Scientist: The target is an ATP-dependent DNA ligase from Streptomyces, or possibly one domain of it: MRAWRKYKARRTEDAIVAAITGSPAAPRALLLGRYDTAGRLRYVGRSTTLSQASGRAVAGFLNPTADHPWTGWTFSAGWGSRESLHVTLVVPELVVEVGVDVARDGAGRWRHPARWHRMRPELVPADTPRFEPGPTG

The starting nanobody, numbered sequentially rather than by an antibody scheme, is: QVQLQESGGGLVQAGGSLRLSCAASGFTSSYPYMGWYRQAPGKEREFVAWITSKGATFYADSVKGRFTISRDNAKNTVYLQMNSLKPEDTAVYYCARFGYSGGKIYLYWGQGTQVTVSS

Here is the predicted structure of the unmutated complex.
Amino acid sequence: MRAWRKYKARRTEDAIVAAITGSPAAPRALLLGRYDTAGRLRYVGRSTTLSQASGRAVAGFLNPTADHPWTGWTFSAGWGSRESLHVTLVVPELVVEVGVDVARDGAGRWRHPARWHRMRPELVPADTPRFEPGPTG
Amino acid sequence: QVQLQESGGGLVQAGGSLRLSCAASGFTSSYPYMGWYRQAPGKEREFVAWITSKGATFYADSVKGRFTISRDNAKNTVYLQMNSLKPEDTAVYYCARFGYSGGKIYLYWGQGTQVTVSS
Repeated sequence: MRAWRKYKARRTEDAIVAAITGSPAAPRALLLGRYDTAGRLRYVGRSTTLSQASGRAVAGFLNPTADHPWTGWTFSAGWGSRESLHVTLVVPELVVEVGVDVARDGAGRWRHPARWHRMRPELVPADTPRFEPGPTG
Repeated sequence: QVQLQESGGGLVQAGGSLRLSCAASGFTSSYPYMGWYRQAPGKEREFVAWITSKGATFYADSVKGRFTISRDNAKNTVYLQMNSLKPEDTAVYYCARFGYSGGKIYLYWGQGTQVTVSS
């Protein structure tokens, strides 16, 4: 456990949309990725449910793909859940800005859903921070 | 192979208009993002606009309302209509297109076209 925290400080962070829940025309949540130093696309966390307006805006930038580094992966429906989350894999090209807290799991992923702020279509994936693995890797 | 060819640059007075074109060839898919970046002397390259194959558009705040991006998918060509030009718009304009292969995004660039806006 950390010895101290800076008073629930909130920061926005950039991440790559790599998968969604819902449909490509009406996405509900975003599954977010970042590249590690070896160039692998790591899952970093998911967003909160998008508003209808945000979902419509995001939908215009989504491209479902079978050519994806997460092909064959399963995702938990929620923390501690045994249910698999149904996702649609998308080309990992859209950068978004989300609000995150400091809590991380053992793999270095965000412990809690990240709050949607906005799309950053002017950024490319290379502009996002690198994935920092946790103690377990 | 992969080629991006820009045209339409030139010298124009402030308040005037130009239309840039970028034709893409040698790509094996209609993969979806094409757009424009620009670089003024001594400055970093900056995003201007891009458009997806489905027609979704995004603009830098500095050009919003003045520039319009469009595309002709049959010709694999993107256009940038630039209205109400300002001296601050003076730059080399680069066409850009994404490719996606092996789980990675690649950017392809044209050689650039000069736009000069005189006061």

Colleague: All structures and outcomes here come from computational prediction, not from measurement.

Scientist: What does Y31M+G103N do, with one mutation in CDR1 and one in CDR3?

Colleague: It is predicted to bind far worse than the starting design. Binder Tyr31 originally grazes target Asn63, and the backbone of binder Gly103 hydrogen-bonds to target Tyr35. The variant has no reliable placement, so neither mutation can be singled out.

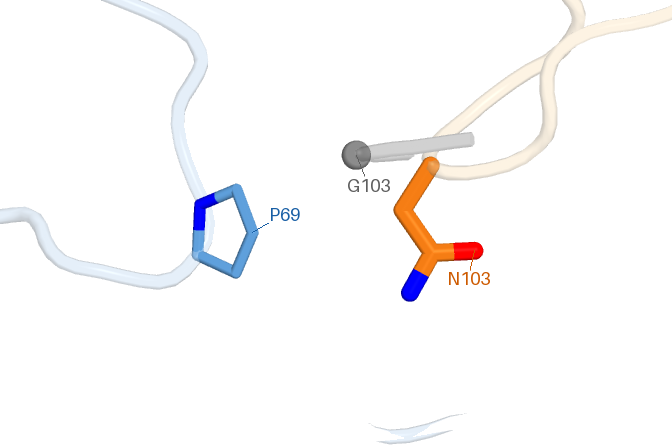
G103N is overlaid on the earlier pose near target Pro69, with the old side chain gray, the new one orange and target residues blue. Only one of the repeated predictions is pictured each time, with dashes for its possible hydrogen bonds; some don't hold up in repeat predictions, and the text doesn't count them.

Scientist: And A56E+Y100M?

Colleague: That pair ranks lower. In the parent sequence, CDR2's Ala56 rests against target Phe61, while CDR3's Tyr100 packs against target Asp67, Val91 and Pro92 and hydrogen-bonds to the Asp67 backbone. The new contacts are uncertain, but methionine cannot replace that hydroxyl, and glutamate may sit poorly beside a nonpolar ring.

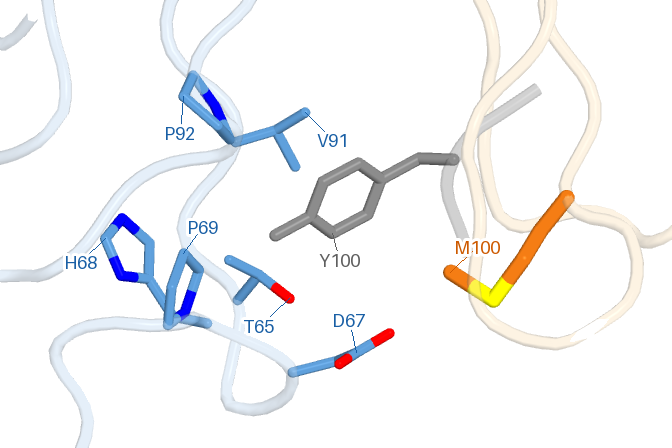
Y100M is overlaid on the earlier pose near target Asp67, Val91 and Pro92.

Scientist: What about T52Q alone, in CDR2?

Colleague: It is expected to hurt. Binder Thr52 also lies against target Phe61. The longer glutamine may not fit where compact threonine does, though the prediction settles on no clear arrangement.

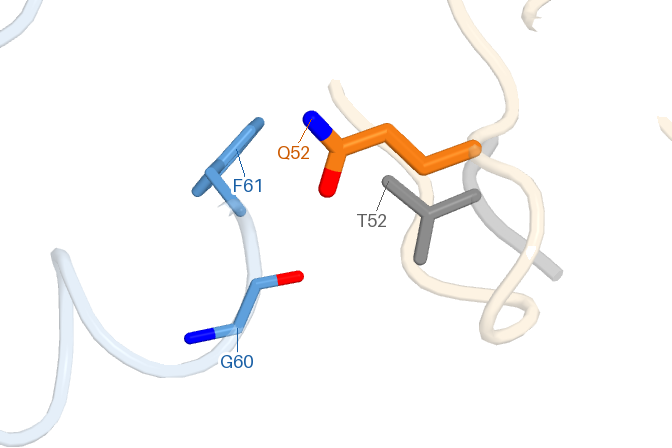
T52Q is shown beside target Gly60 and Phe61.

Scientist: How does K54Q+I105V fare?

Colleague: It comes out far ahead in the prediction and becomes the parent sequence. In CDR2, Lys54 brushes target Leu62 and Asn63, whereas neutral Gln54 brushes Ala59, Gly60 and Leu62. In CDR3, the smaller Val105 keeps isoleucine's contacts with target Pro92 and Glu93 and adds Pro125. Binder Phe98 also reaches Pro125, and framework Tyr37 gains a hydrogen bond to the target's Glu122 backbone. The interface may be settling more snugly, but the credit belongs to the pair.

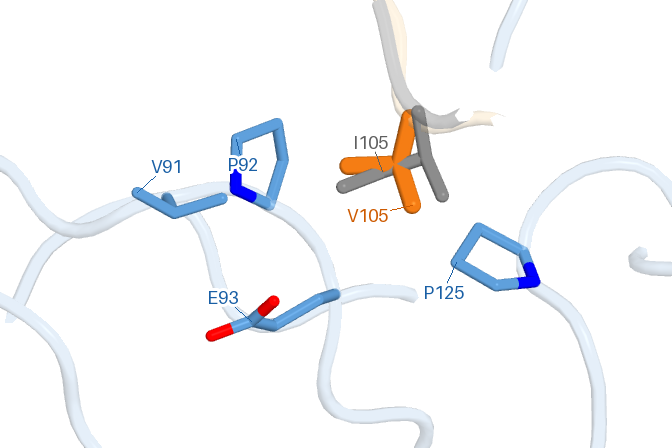
I105V is shown with target Val91, Pro92, Glu93 and Pro125.

Scientist: What happens with A56S+G103R?

Colleague: The variant ranks far lower, with no dependable pose. Binder Ala56 sits against target Gly60 and Phe61, and binder Gly103 skims target Tyr35, Pro69 and Pro92. Serine adds polarity and arginine adds bulk and charge, but their effects cannot be separated here.

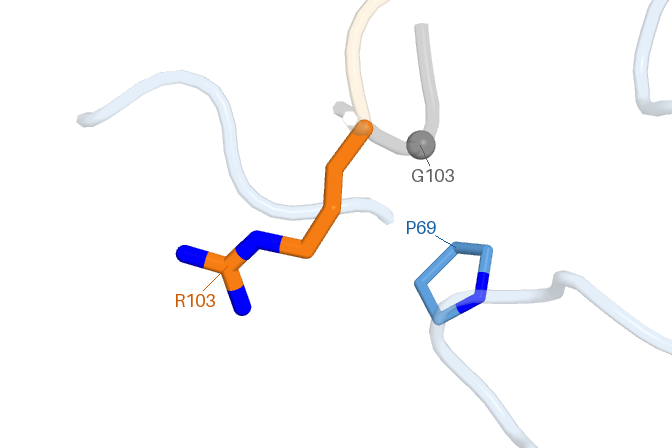
G103R is overlaid on the earlier pose near target Pro69.

Scientist: And F58V+F98D, in CDR2 and CDR3?

Colleague: That is expected to hurt badly. Binder Phe58 spans target Phe61, Pro121 and Glu122, while binder Phe98 meets target Glu93 and Pro125. The new geometry is unresolved, but valine may be too short to bridge its patch, and aspartate may repel Glu93.

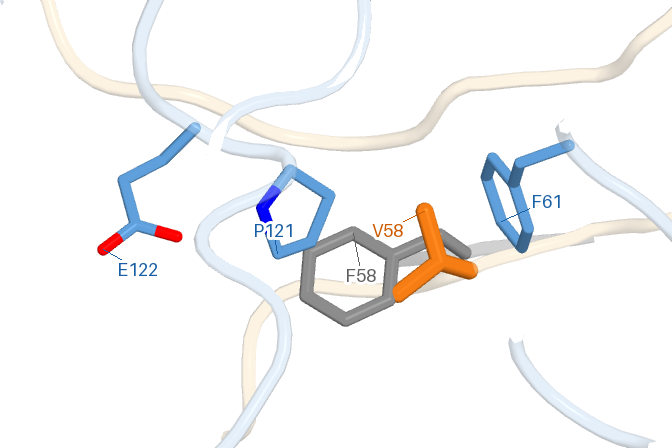
F58V is shown with target Phe61, Pro121 and Glu122.

Scientist: What does G103R do by itself?

Colleague: It falls far behind in the prediction. Glycine's light contacts give way to no trustworthy complex. In this parent sequence, the loop apparently cannot place an arginine usefully, though the contacts don't say why.

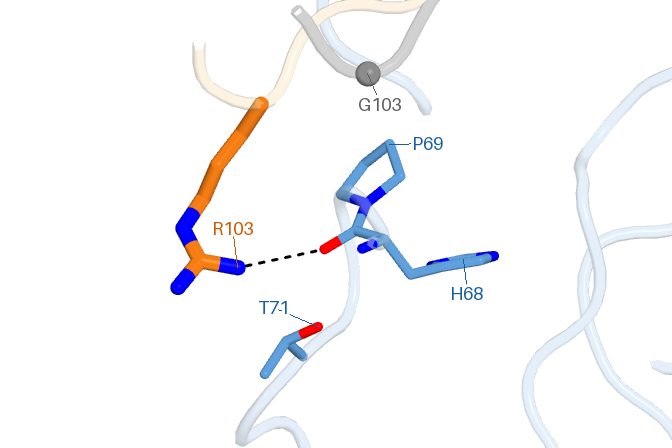
G103R is shown beside target His68, Pro69 and Thr71.

Scientist: How about Q54F+Y100R?

Colleague: It is predicted to bind much worse and cannot be placed with confidence. Binder Gln54 only skirts the target, whereas Tyr100 supplies ring packing and the hydrogen bond to target Asp67. Arginine may be a poor substitute against target Val91 and Pro92, although the bulky Phe54 could also contribute.

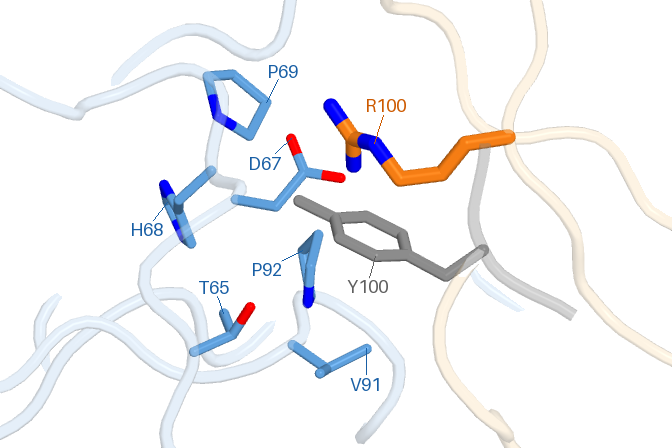
Y100R is shown with target residues including Asp67, Val91 and Pro92.

Scientist: What is the effect of F98E?

Colleague: It ranks far lower. The binder loses a nonpolar side chain against target Glu93 and Pro125, and no clear pose emerges. Like the aspartate variant, this suggests that negative charge is unwelcome so near Glu93.

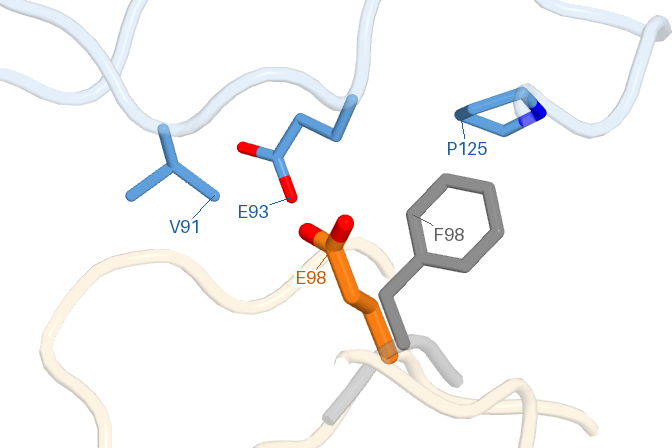
F98E is overlaid on the earlier pose near target Val91, Glu93 and Pro125.

Scientist: And F98L+Y100H, both in CDR3?

Colleague: Together they are expected to hurt greatly. Leucine keeps binder position 98 nonpolar near target Pro125, while histidine is shorter than tyrosine and may miss the target's Asp67 backbone. With two mutations and an uncertain structure, the cause stays open.

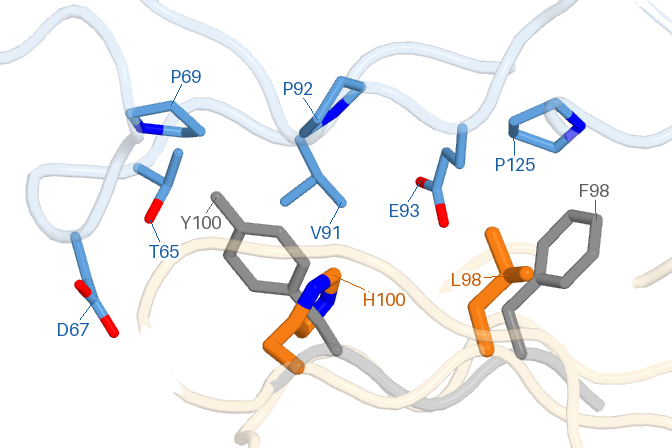
F98L+Y100H is shown with target residues including Asp67, Pro92, Glu93 and Pro125.

Scientist: What about Q54K+F58A?

Colleague: This one comes out behind in the prediction. The binder's restored Lys54 hydrogen-bonds to the backbones of target Ala59 and Leu62. Binder Ala58 still touches target Phe61 and Pro121 but no longer reaches Glu122. Binder Tyr37 also loses its bond to Glu122, and Trp50 its packing against Pro121. The new bonds apparently do not make up for loosening that patch.

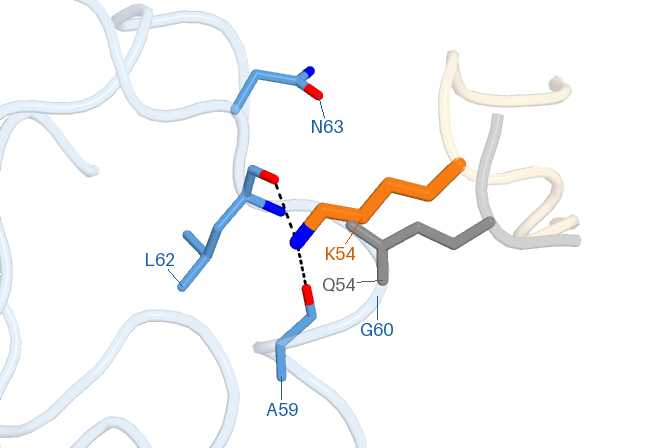
Q54K is shown with target Ala59, Gly60, Leu62 and Asn63.

Scientist: How does Y100D do?

Colleague: It is predicted to bind far worse, with no convincing placement. Aspartate removes the ring lying against target Val91 and Pro92 and the hydroxyl that can bond to the Asp67 backbone, and it probably repels Asp67 too. This single mutation shows that binder position 100 matters to the prediction in its own right.

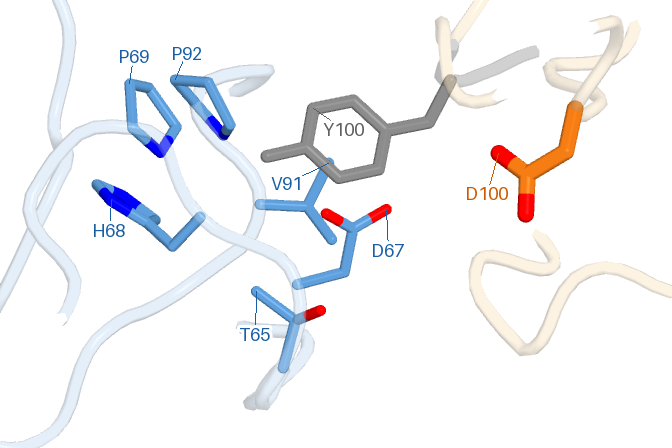
Y100D is overlaid on the earlier pose near target Asp67, Val91 and Pro92.

Scientist: And P32T+G103R, in CDR1 and CDR3?

Colleague: The pair ranks higher and is carried forward. Where binder Pro32 only grazes target Glu93, Thr32 hydrogen-bonds to it and packs against both it and Asn63. Binder Arg103 now lies along target Asp67, His68 and Pro69, forming a salt bridge with Asp67 and a hydrogen bond to the His68 backbone. G103R alone ranks far lower in the same parent sequence, so its effect depends on position 32. Perhaps threonine seats the binder so that arginine can reach the acid.

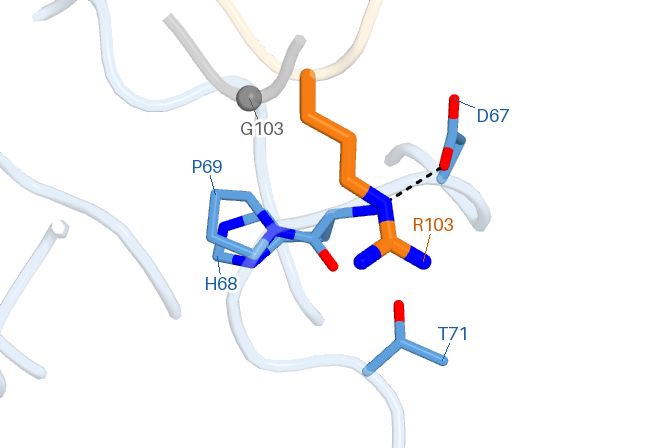
G103R is shown with target Asp67, His68, Pro69 and Thr71.

Scientist: What does T32G+Y33P do to CDR1?

Colleague: It comes out far behind in the prediction, leaving the pose undetermined. Glycine removes the threonine side chain that engages target Asn63 and Glu93. Binder Tyr33 packs against target Phe61 and Glu93 and hydrogen-bonds to the Phe61 backbone. Proline cannot donate that bond and may distort the loop.

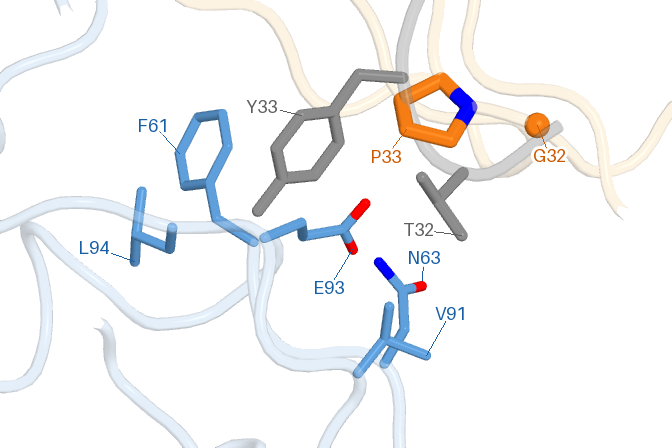
T32G+Y33P is overlaid on the earlier pose near target Phe61, Asn63 and Glu93.

Scientist: What about F98L on its own?

Colleague: It is expected to help, and it joins the parent sequence. Binder Phe98 at this stage rests on target Val124, whereas Leu98 merely brushes Glu93. Binder Leu107 also loses contact with Val124, while binder Ser53 gains a hydrogen bond to target Asn63. The local contacts don't explain the gain, though a smaller nonpolar residue may let CDR2 settle better. The earlier F98L+Y100H result may therefore reflect the histidine or the different parent sequence.

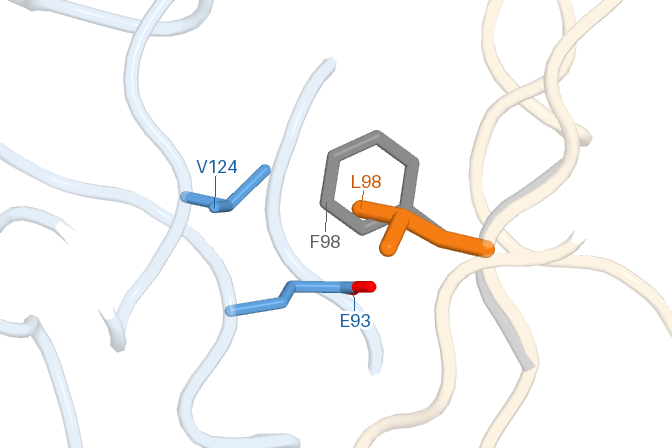
F98L is shown with target Glu93 and Val124.

Scientist: How does Y33K+W50F fare?

Colleague: It ranks much lower. Binder Lys33 bonds to the target's Pro121 backbone, giving up tyrosine's contacts with Phe61 and Glu93. In CDR2, Phe50 still packs against Pro121 but lacks the ring NH with which tryptophan bonds to that backbone. Packing is also lost between binder Gln54 and target Gly60, and between binder Tyr100 and target Asp67, suggesting that the disturbance spreads.

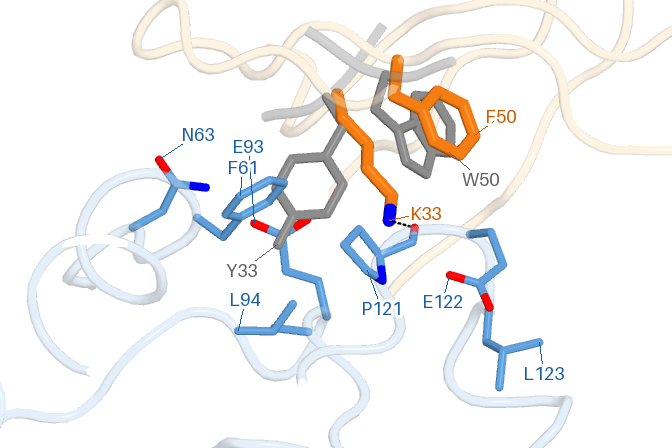
Y33K+W50F is shown with target residues including Phe61, Glu93 and Pro121.

Scientist: And Y33P+R103G?

Colleague: That variant is predicted to bind far worse, and its position on the target is unclear. It removes both the tyrosine against target Phe61 and Glu93 and the arginine paired with target Asp67. Either loss could matter.

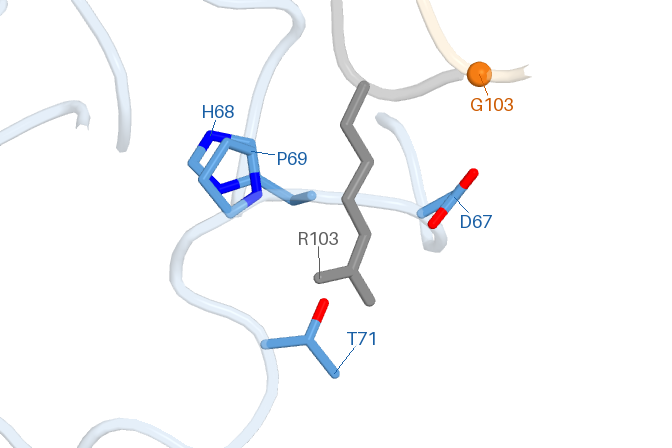
R103G is overlaid on the earlier pose near target Asp67, His68, Pro69 and Thr71.

Scientist: Which design is best overall?

Colleague: The one carrying P32T+K54Q+F98L+G103R+I105V, which ranks far higher than the start and has a confidently predicted interface: QVQLQESGGGLVQAGGSLRLSCAASGFTSSYTYMGWYRQAPGKEREFVAWITSQGATFYADSVKGRFTISRDNAKNTVYLQMNSLKPEDTAVYYCARLGYSGRKVYLYWGQGTQVTVSS

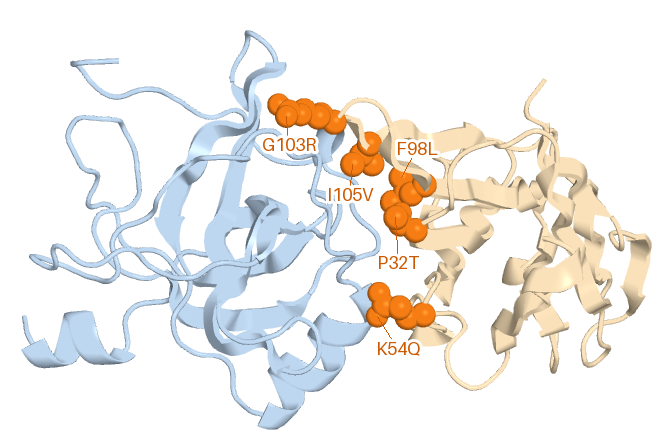
The final complex shows the target in pale blue and the binder in pale orange, with side chains that differ from the start as orange spheres.

Scientist: So what does this target want from a binder?

Colleague: The site is mostly loops, and the predictions favor aromatic side chains that also hydrogen-bond to its backbone: binder Tyr33 to target Phe61, Tyr37 to Glu122, Trp50 to Pro121, and Tyr100 to Asp67. Around target Phe61, they favor the binder's compact Thr52 and Ala56, with Phe58 bridging to target Pro121 and Glu122. Several of these preferences rest on contacts or paired mutations alone.

They also favor binder Gln54 with Val105, a modest nonpolar leucine at 98 in the final context, and Arg103 against target Asp67 when Thr32 is there to engage target Glu93. In the binder, they disfavor acids at 98 or 100, glutamine at 52, arginine at 103 while Pro32 remains, and variants that strip the aromatic ring from 33, 58 or 100.